# Minibinder design against a low-complexity protein from Candidatus Tectomicrobia

The target was a low-complexity protein, possibly just one domain of it, from unclassified Candidatus Tectomicrobia.

Target sequence: MPMSREEIAQLAEAASGERKPLSLPGADLREADLSGLDLSGADLGGAVLAGASLRGADLSGANLGQADLQGADLEEAVLDDAVLAEADVAGANLRGASLVGADLEGVNLGEAILDGARFL

Starting binder: SKLEKVSKIIEEAIKEFDDVADLAQYTIDLLKEEYSPEEFSEDTKSTIEDLEEAIKNGDDKVDILNILIKLLANMNFSAKLLKAVADLA

Predicted starting complex, target first:
Amino acid sequence: MPMSREEIAQLAEAASGERKPLSLPGADLREADLSGLDLSGADLGGAVLAGASLRGADLSGANLGQADLQGADLEEAVLDDAVLAEADVAGANLRGASLVGADLEGVNLGEAILDGARFL
Amino acid sequence: SKLEKVSKIIEEAIKEFDDVADLAQYTIDLLKEEYSPEEFSEDTKSTIEDLEEAIKNGDDKVDILNILIKLLANMNFSAKLLKAVADLA
């Protein structure tokens, strides 16, 4: 069964209390509601986030390398210093997102919505 | 390909321009020369207008570079080129 927003938020809070990053590499989070969550430093490498809502989420320093973000909603998300190398962002909404210092190697941003996105 | 040709021209222009606004205007002119208007998406057209406005208004270096990076991303230029432009900040 896909993880609920409450389960993910509880795991993120528990990881914070132990002073270590949330680790969900390869997790199936399709269409999950992760909006507004503090996911800073999380390991989501290879995660399936297609269609997920990450609106306003804090993903600063997160590992999203090779993640599937197709059609994900990242409006106003903070991705500063995130690793997005080889991630698939086709159809993703990055409106107003912050990508300052993000590793975008191998990412095709041309199929994403970038209105108001910041890279500096 | 046209994308590769234009990418190389922009890479060389980065080395030749001291002024980010001049680089940005050169890039707009190059794109309009190499591409027909039908090849620009609506987002690309809007971004060109925003960049022209920022240049005209004398916006600061970082603001101009962010719009220029968005323009190049809209047109599917590589992350390597986008990084090279960002490094001018």

All structures were computed, and every statement about binding is a prediction from a modelled interface, not a measurement.

## Round 1: L65→E, A73→L

With L65→E and A73→L, the binder ranked worse than the start, which remained the running best. Both mutations lay in binder helix 4. Neither design could be placed on the target with confidence, so no contacts explained the difference.

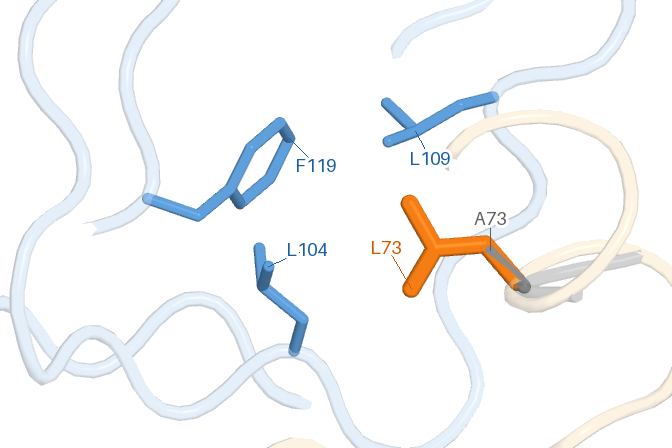
A73→L near target L104, L109 and F119, with the old binder laid onto the new pose (old side chain gray, new orange, target blue). Dashes in these pictures mark polar contacts in a single prediction; a bond that most other predictions lack is treated as absent in the text.

## Round 2: N66→D, K70→P

N66→D and K70→P weakened predicted binding and were dropped. The pose remained uncertain. Proline lacks a backbone amide hydrogen and may have disturbed helix 4.

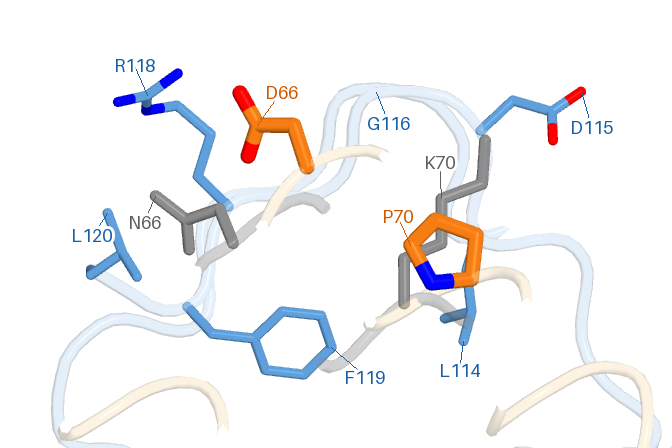
N66→D and K70→P beside target L114–G116 and R118–L120.

## Round 3: N66→D, N74→R

Pairing N66→D with N74→R made predicted binding far stronger, and this became the running best. A confident pose appeared, with helix 4 against the target's C-terminal loop. Binder D66 hydrogen-bonded to the backbone of target F119 and L120 and rested against L120. Binder R74 lay against target L114 and formed a salt bridge with D115. Arginine's long, positively charged side chain plausibly suited this pairing of leucine and acid, though neither mutation was tested alone.

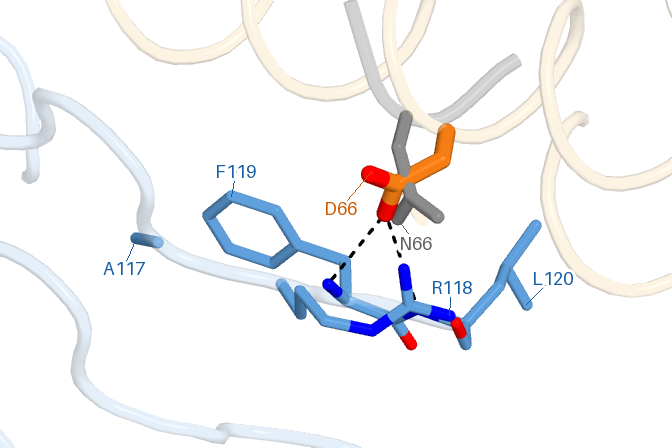
N66→D beside target A117–L120.

## Round 4: A21→S, D66→N

Computed binding went down with A21→S and D66→N, and both were discarded. The pose became unreliable. Binder A21, in helix 2, had made no lasting contact, whereas D66 had held the target backbone, making the latter change the likelier cause in this background.

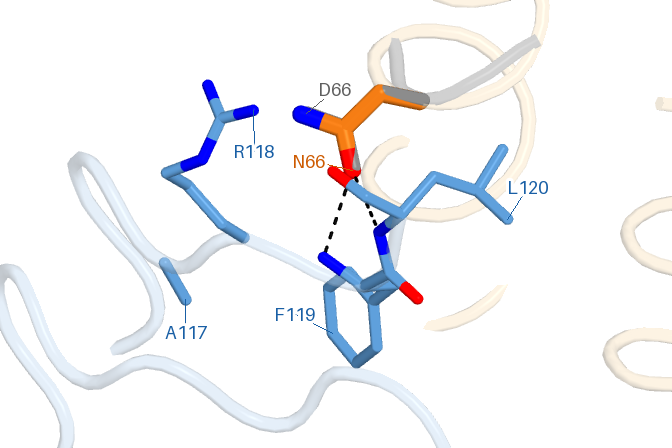
D66→N beside target A117–L120.

## Round 5: V62→L, L65→K

The design carrying V62→L and L65→K ranked far worse and was set aside. Binder V62 had packed against target L120, which L65 had just brushed. Extra bulk or charge beside that leucine may explain why no dependable pose remained.

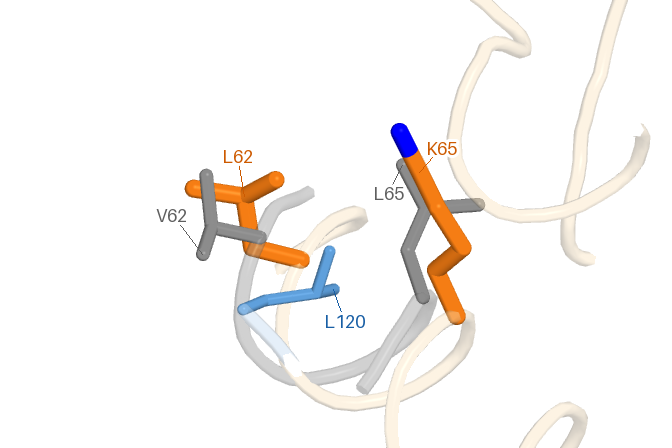
V62→L and L65→K near target L120.

## Round 6: I69→A, K70→Y

I69→A with K70→Y sharply weakened predicted binding, leaving the running best unchanged. Binder I69 had covered target F119 and L120, while K70 had leaned on F119 and hydrogen-bonded to the A117 backbone. Alanine probably left a gap and tyrosine may have fitted poorly, but the new pose was too uncertain to tell.

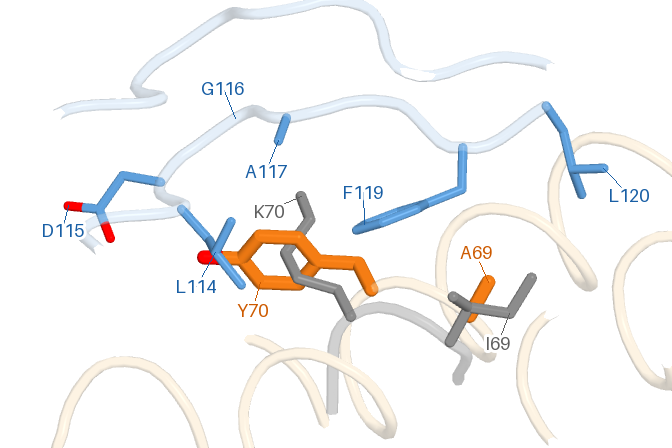
K70→Y and I69→A near target L114–A117, F119 and L120.

## Round 7: K70→T, A79→G, A86→V, A89→F

After K70→T, A79→G, A86→V and A89→F, computed binding fell steeply, so none was kept. Besides K70, these mutations replaced binder A79 (helix 5, against target L104), A86 (helix 5, grazing L120) and A89 (the tail, against L120). The confident pose was lost, and no single mutation could be blamed.

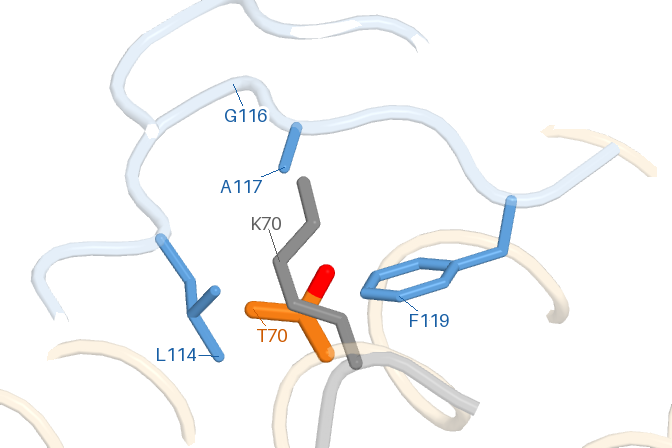
K70→T near target L114, G116, A117 and F119.

## Round 8: E34→K, K56→E, D66→N, K70→F

Combining E34→K, K56→E, D66→N and K70→F gave much weaker predicted binding, and the round 3 design stayed the running best. Binder E34 and K56 had no persistent target contacts, whereas D66 and K70 had both bonded to the target backbone. The model found no reliable pose to replace that arrangement.

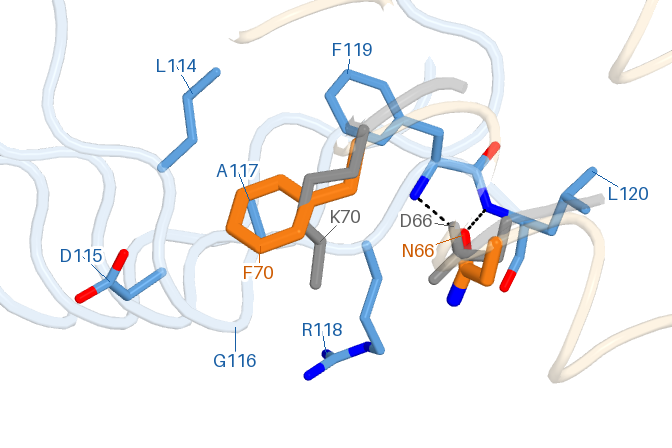
K70→F and D66→N beside target L114–L120.

## Round 9: E38→D, K56→E, D66→N, K70→I

With E38→D, K56→E, D66→N and K70→I, the binder was predicted to bind far more tightly and became the running best. Binder N66 kept the hydrogen bonds to the target's F119 and L120 backbone, added A117, and packed against R118. I70 lay on F119 without lysine's bond to A117. Asparagine can both donate and accept hydrogen bonds, so it may have taken over that polar role while isoleucine supplied a nonpolar surface.

Binder L65 also settled against target L120, and N76 bonded to the G110 backbone. Binder D43 no longer sat close to the like-charged D115, though R74 lost its packing on L114. D38 and E56 made no steady contact. Round 8 had shared N66 and E56, which pointed to isoleucine at 70 without isolating it.

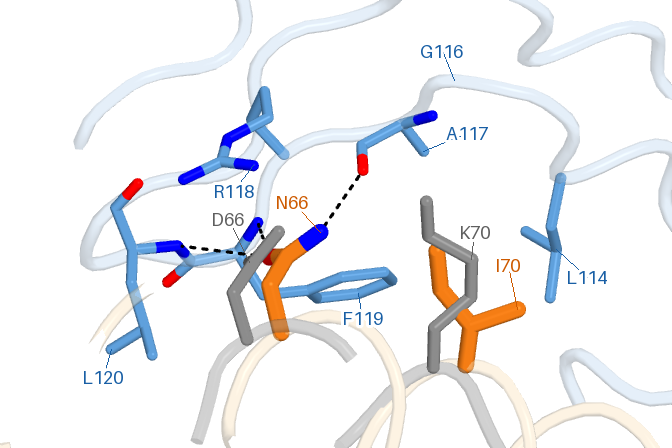
D66→N and K70→I beside target L114 and G116–L120.

## Round 10: P37→D, N76→G

P37→D and N76→G, both in binder loops, left predicted binding about the same and were not adopted. Position 37 stayed out of contact. Glycine at 76 gave up the hydrogen bond to target G110, suggesting that this bond was dispensable.

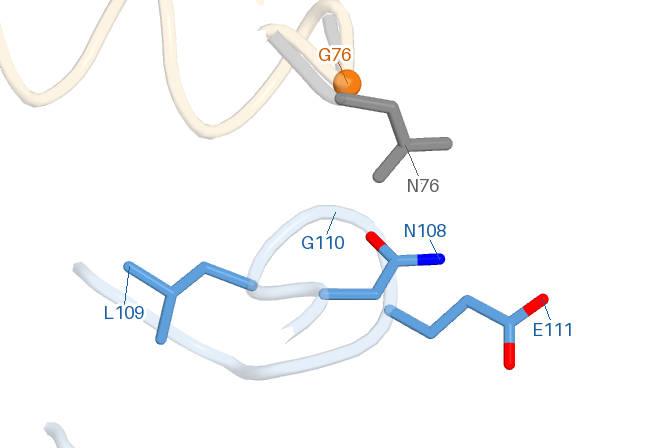
N76→G near target N108–E111.

## Round 11: N66→F, A79→Y

The modelled interface deteriorated greatly with N66→F and A79→Y, which were rejected. No trustworthy pose survived. Phenylalanine could not supply binder N66's side-chain hydrogen bonds, and tyrosine may have been too large where A79 had met target L104.

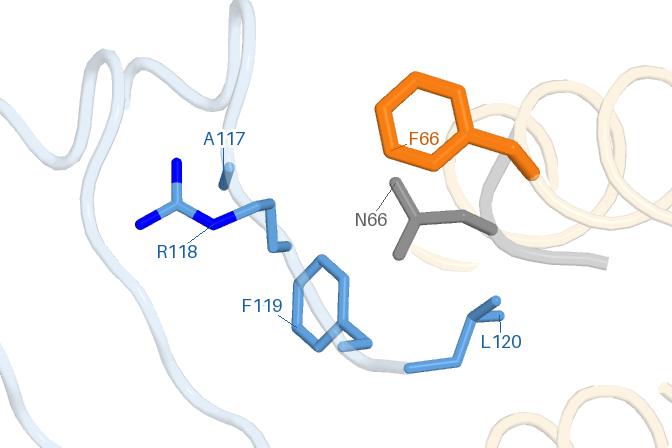
N66→F beside target A117–L120.

## Round 12: L65→Y, A79→L

L65→Y and A79→L ranked far worse and went no further. Both enlarged binder residues that had already packed against target leucines, L120 and L104 respectively. Crowding was a plausible cause, although the pose was too doubtful to show it.

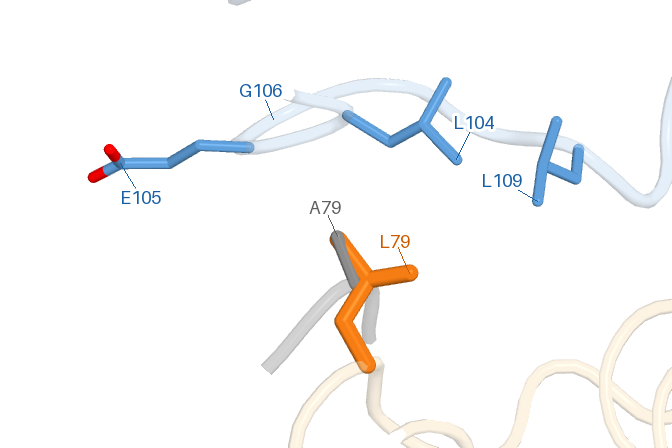
A79→L near target L104–G106 and L109.

## Round 13: D63→Y, I70→R, A73→V, N76→S

Predicted binding was much weaker with D63→Y, I70→R, A73→V and N76→S, and the running best stood. Binder D63 had formed a salt bridge with target R118, and I70 had packed on F119. A73 had sat against L109, close enough to G110 for a hydrogen bond between backbones, and N76 had also bonded to G110. The new design had no secure pose, leaving the individual effects unresolved.

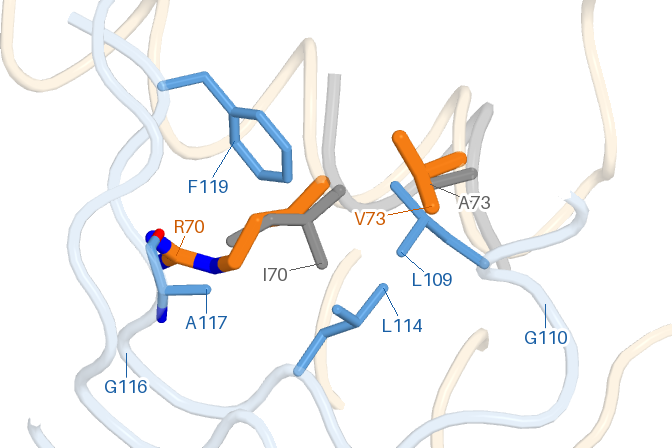
A73→V and I70→R near target L109, G110, L114, G116, A117 and F119.

## Round 14: L65→K, R74→Q

Computed binding dropped sharply with L65→K and R74→Q, so neither was retained. Binder K65 still packed on target L120, but neutral Q74 lost the salt bridge to D115 and only skimmed G110 and L114. Binder D43 again approached D115, and A89 left L120. Exchanging attraction for repulsion around D115 probably contributed.

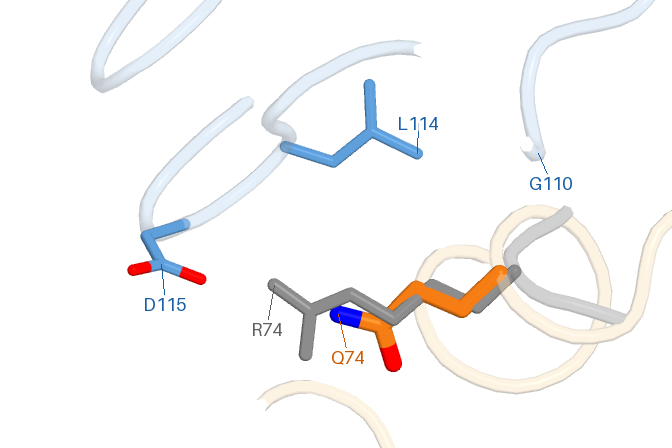
R74→Q near target G110, L114 and D115.

## Round 15: N66→D, I69→V

N66→D with I69→V was predicted to bind far more weakly and was discarded. Binder D66 still bonded to the target's F119 and L120 backbone but missed A117, and touched L120 instead of R118. The shorter V69 reached F119 but not L120, which also lost binder V62 and L65. R74 regained L114, but D43 came close to D115. Poorer enclosure of L120 may have added to the cost of the missing hydrogen bond.

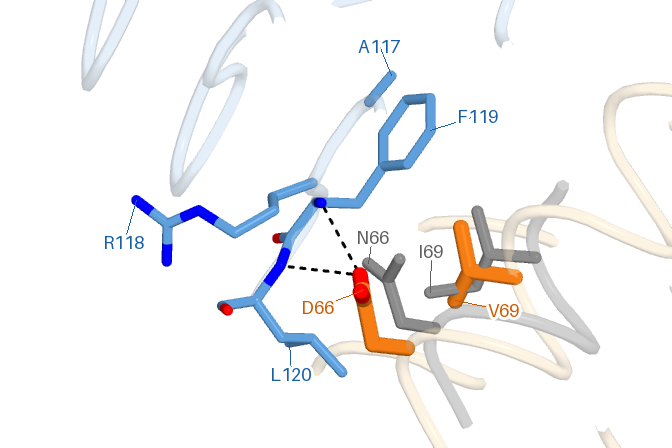
N66→D and I69→V beside target A117–L120.

## Round 16: G58→N, N66→D

The G58→N and N66→D variant ranked far worse, leaving round 9 as the running best. Loop position 58 stayed out of contact. Binder D66 gained a salt bridge with target R118 but again lacked the bond to A117, while L65 left L120 and D43 neared D115. The preference at 66 appeared to depend on context: aspartate had worked beside K70, which bonded to A117 itself, whereas I70 seemed to need asparagine for that role.

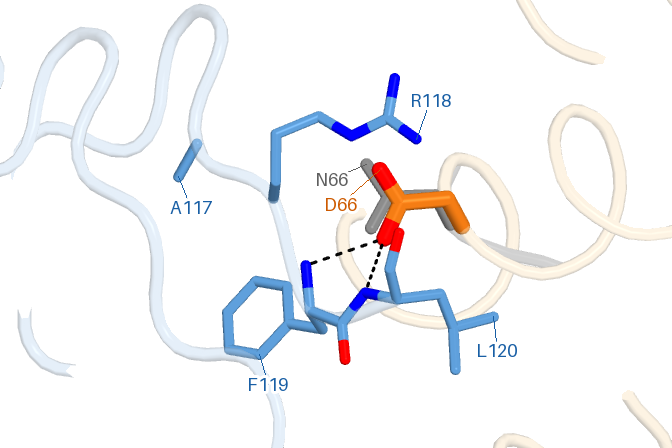
N66→D beside target A117–L120.

## Round 17: T44→V, A86→I

The modelled interface improved with T44→V and A86→I, giving a new running best. Binder A86 had only grazed target L120, whereas I86 packed against both F119 and L120, probably filling space beside these hydrophobic residues. Position 44, in helix 3, made no stable contact before or after, though an indirect contribution remained possible. Binder N76 lost its hydrogen bond to G110.

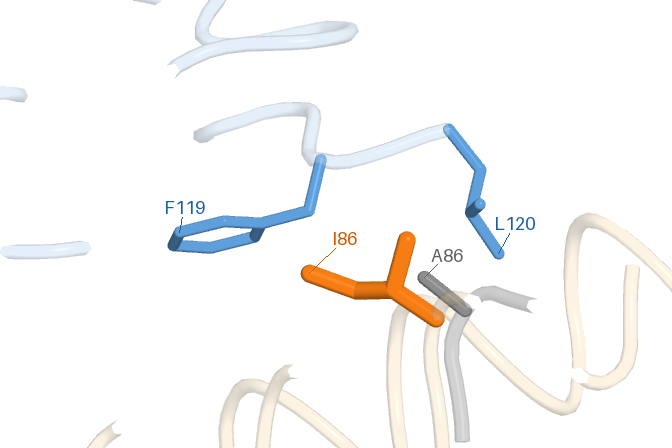
A86→I near target F119 and L120.

## Round 18: V62→A, L82→I

V62→A and L82→I made little difference to computed binding and were not carried forward. Binder A62 only brushed target L120, and I86 lost its packing there. In helix 5, I82 touched target L109 as lightly as L82 had. The contacts did not explain why the thinner packing was tolerated.

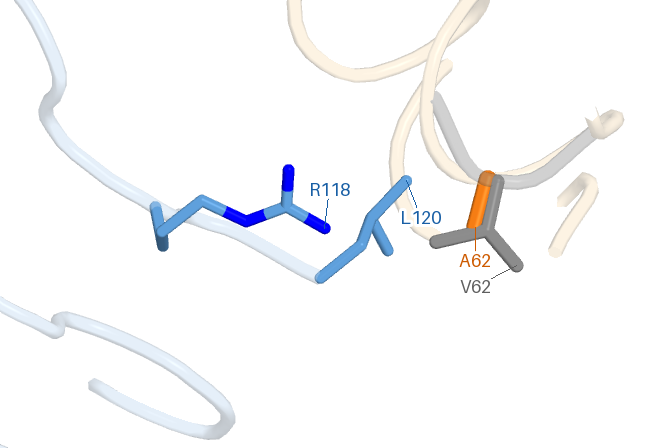
V62→A near target R118 and L120.

## Round 19: N66→R, N76→S, A79→L, L82→N

With N66→R, N76→S, A79→L and L82→N, predicted binding became far weaker, and all were rejected. Binder N76 and L82 had only fleeting contacts, but N66 had anchored the target backbone and A79 had met L104. The pose was no longer confident. Arginine near target R118, crowding at 79 or a polar residue at 82 could each have contributed.

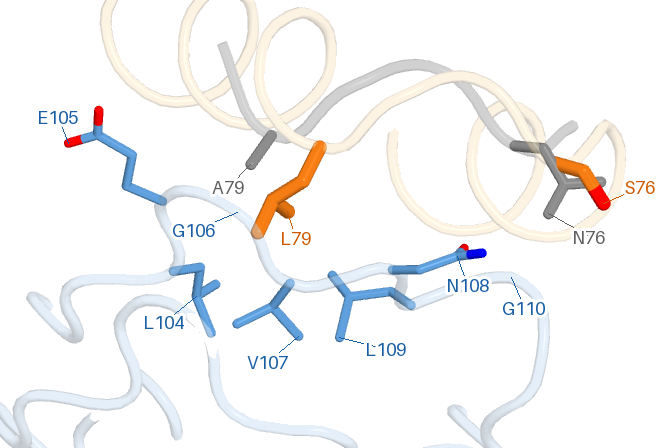
A79→L and N76→S near target L104–G110.

## What the target wants from a binder

The best design overall came from round 17. It had a confident modelled interface and ranked far better than the start, carrying E38→D, T44→V, K56→E, K70→I, N74→R and A86→I, with position 66 back at asparagine.

Final binder: SKLEKVSKIIEEAIKEFDDVADLAQYTIDLLKEEYSPDEFSEDVKSTIEDLEEAIENGDDKVDILNILIILLARMNFSAKLLKAVIDLA

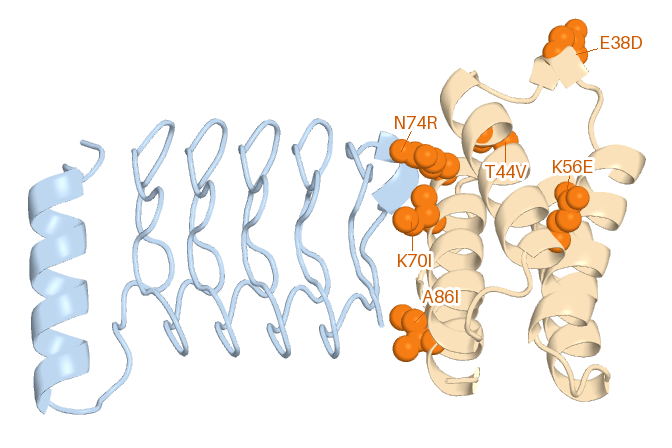
The final complex, with the target pale blue, the binder pale orange and side chains that differ from the start as orange spheres.

The predictions favored binder helices 4 and 5 gripping the target's C-terminal end. Target F119 and L120 were best met by aliphatic side chains, notably I69, I70 and I86, supported by V62, L65 and A89. Position 62 also tolerated alanine. Position 66 called for a compact hydrogen-bonding residue, preferably asparagine when paired with I70, to engage the backbone of A117, F119 and L120. Complementary charges flanked this core, with binder D63 facing target R118 and binder R74 facing D115. Small alanines at 73 and 79 suited the close approach to target G110 and L104, while the hydrogen bond from N76 appeared optional.

The predictions argued against aromatics at 65, 66 or 70, lysine at 65, shortening I69, enlarging A73 or A79, and removing the charge at 63 or 74. Because mutations always came in combination, these preferences were inferences rather than isolated effects.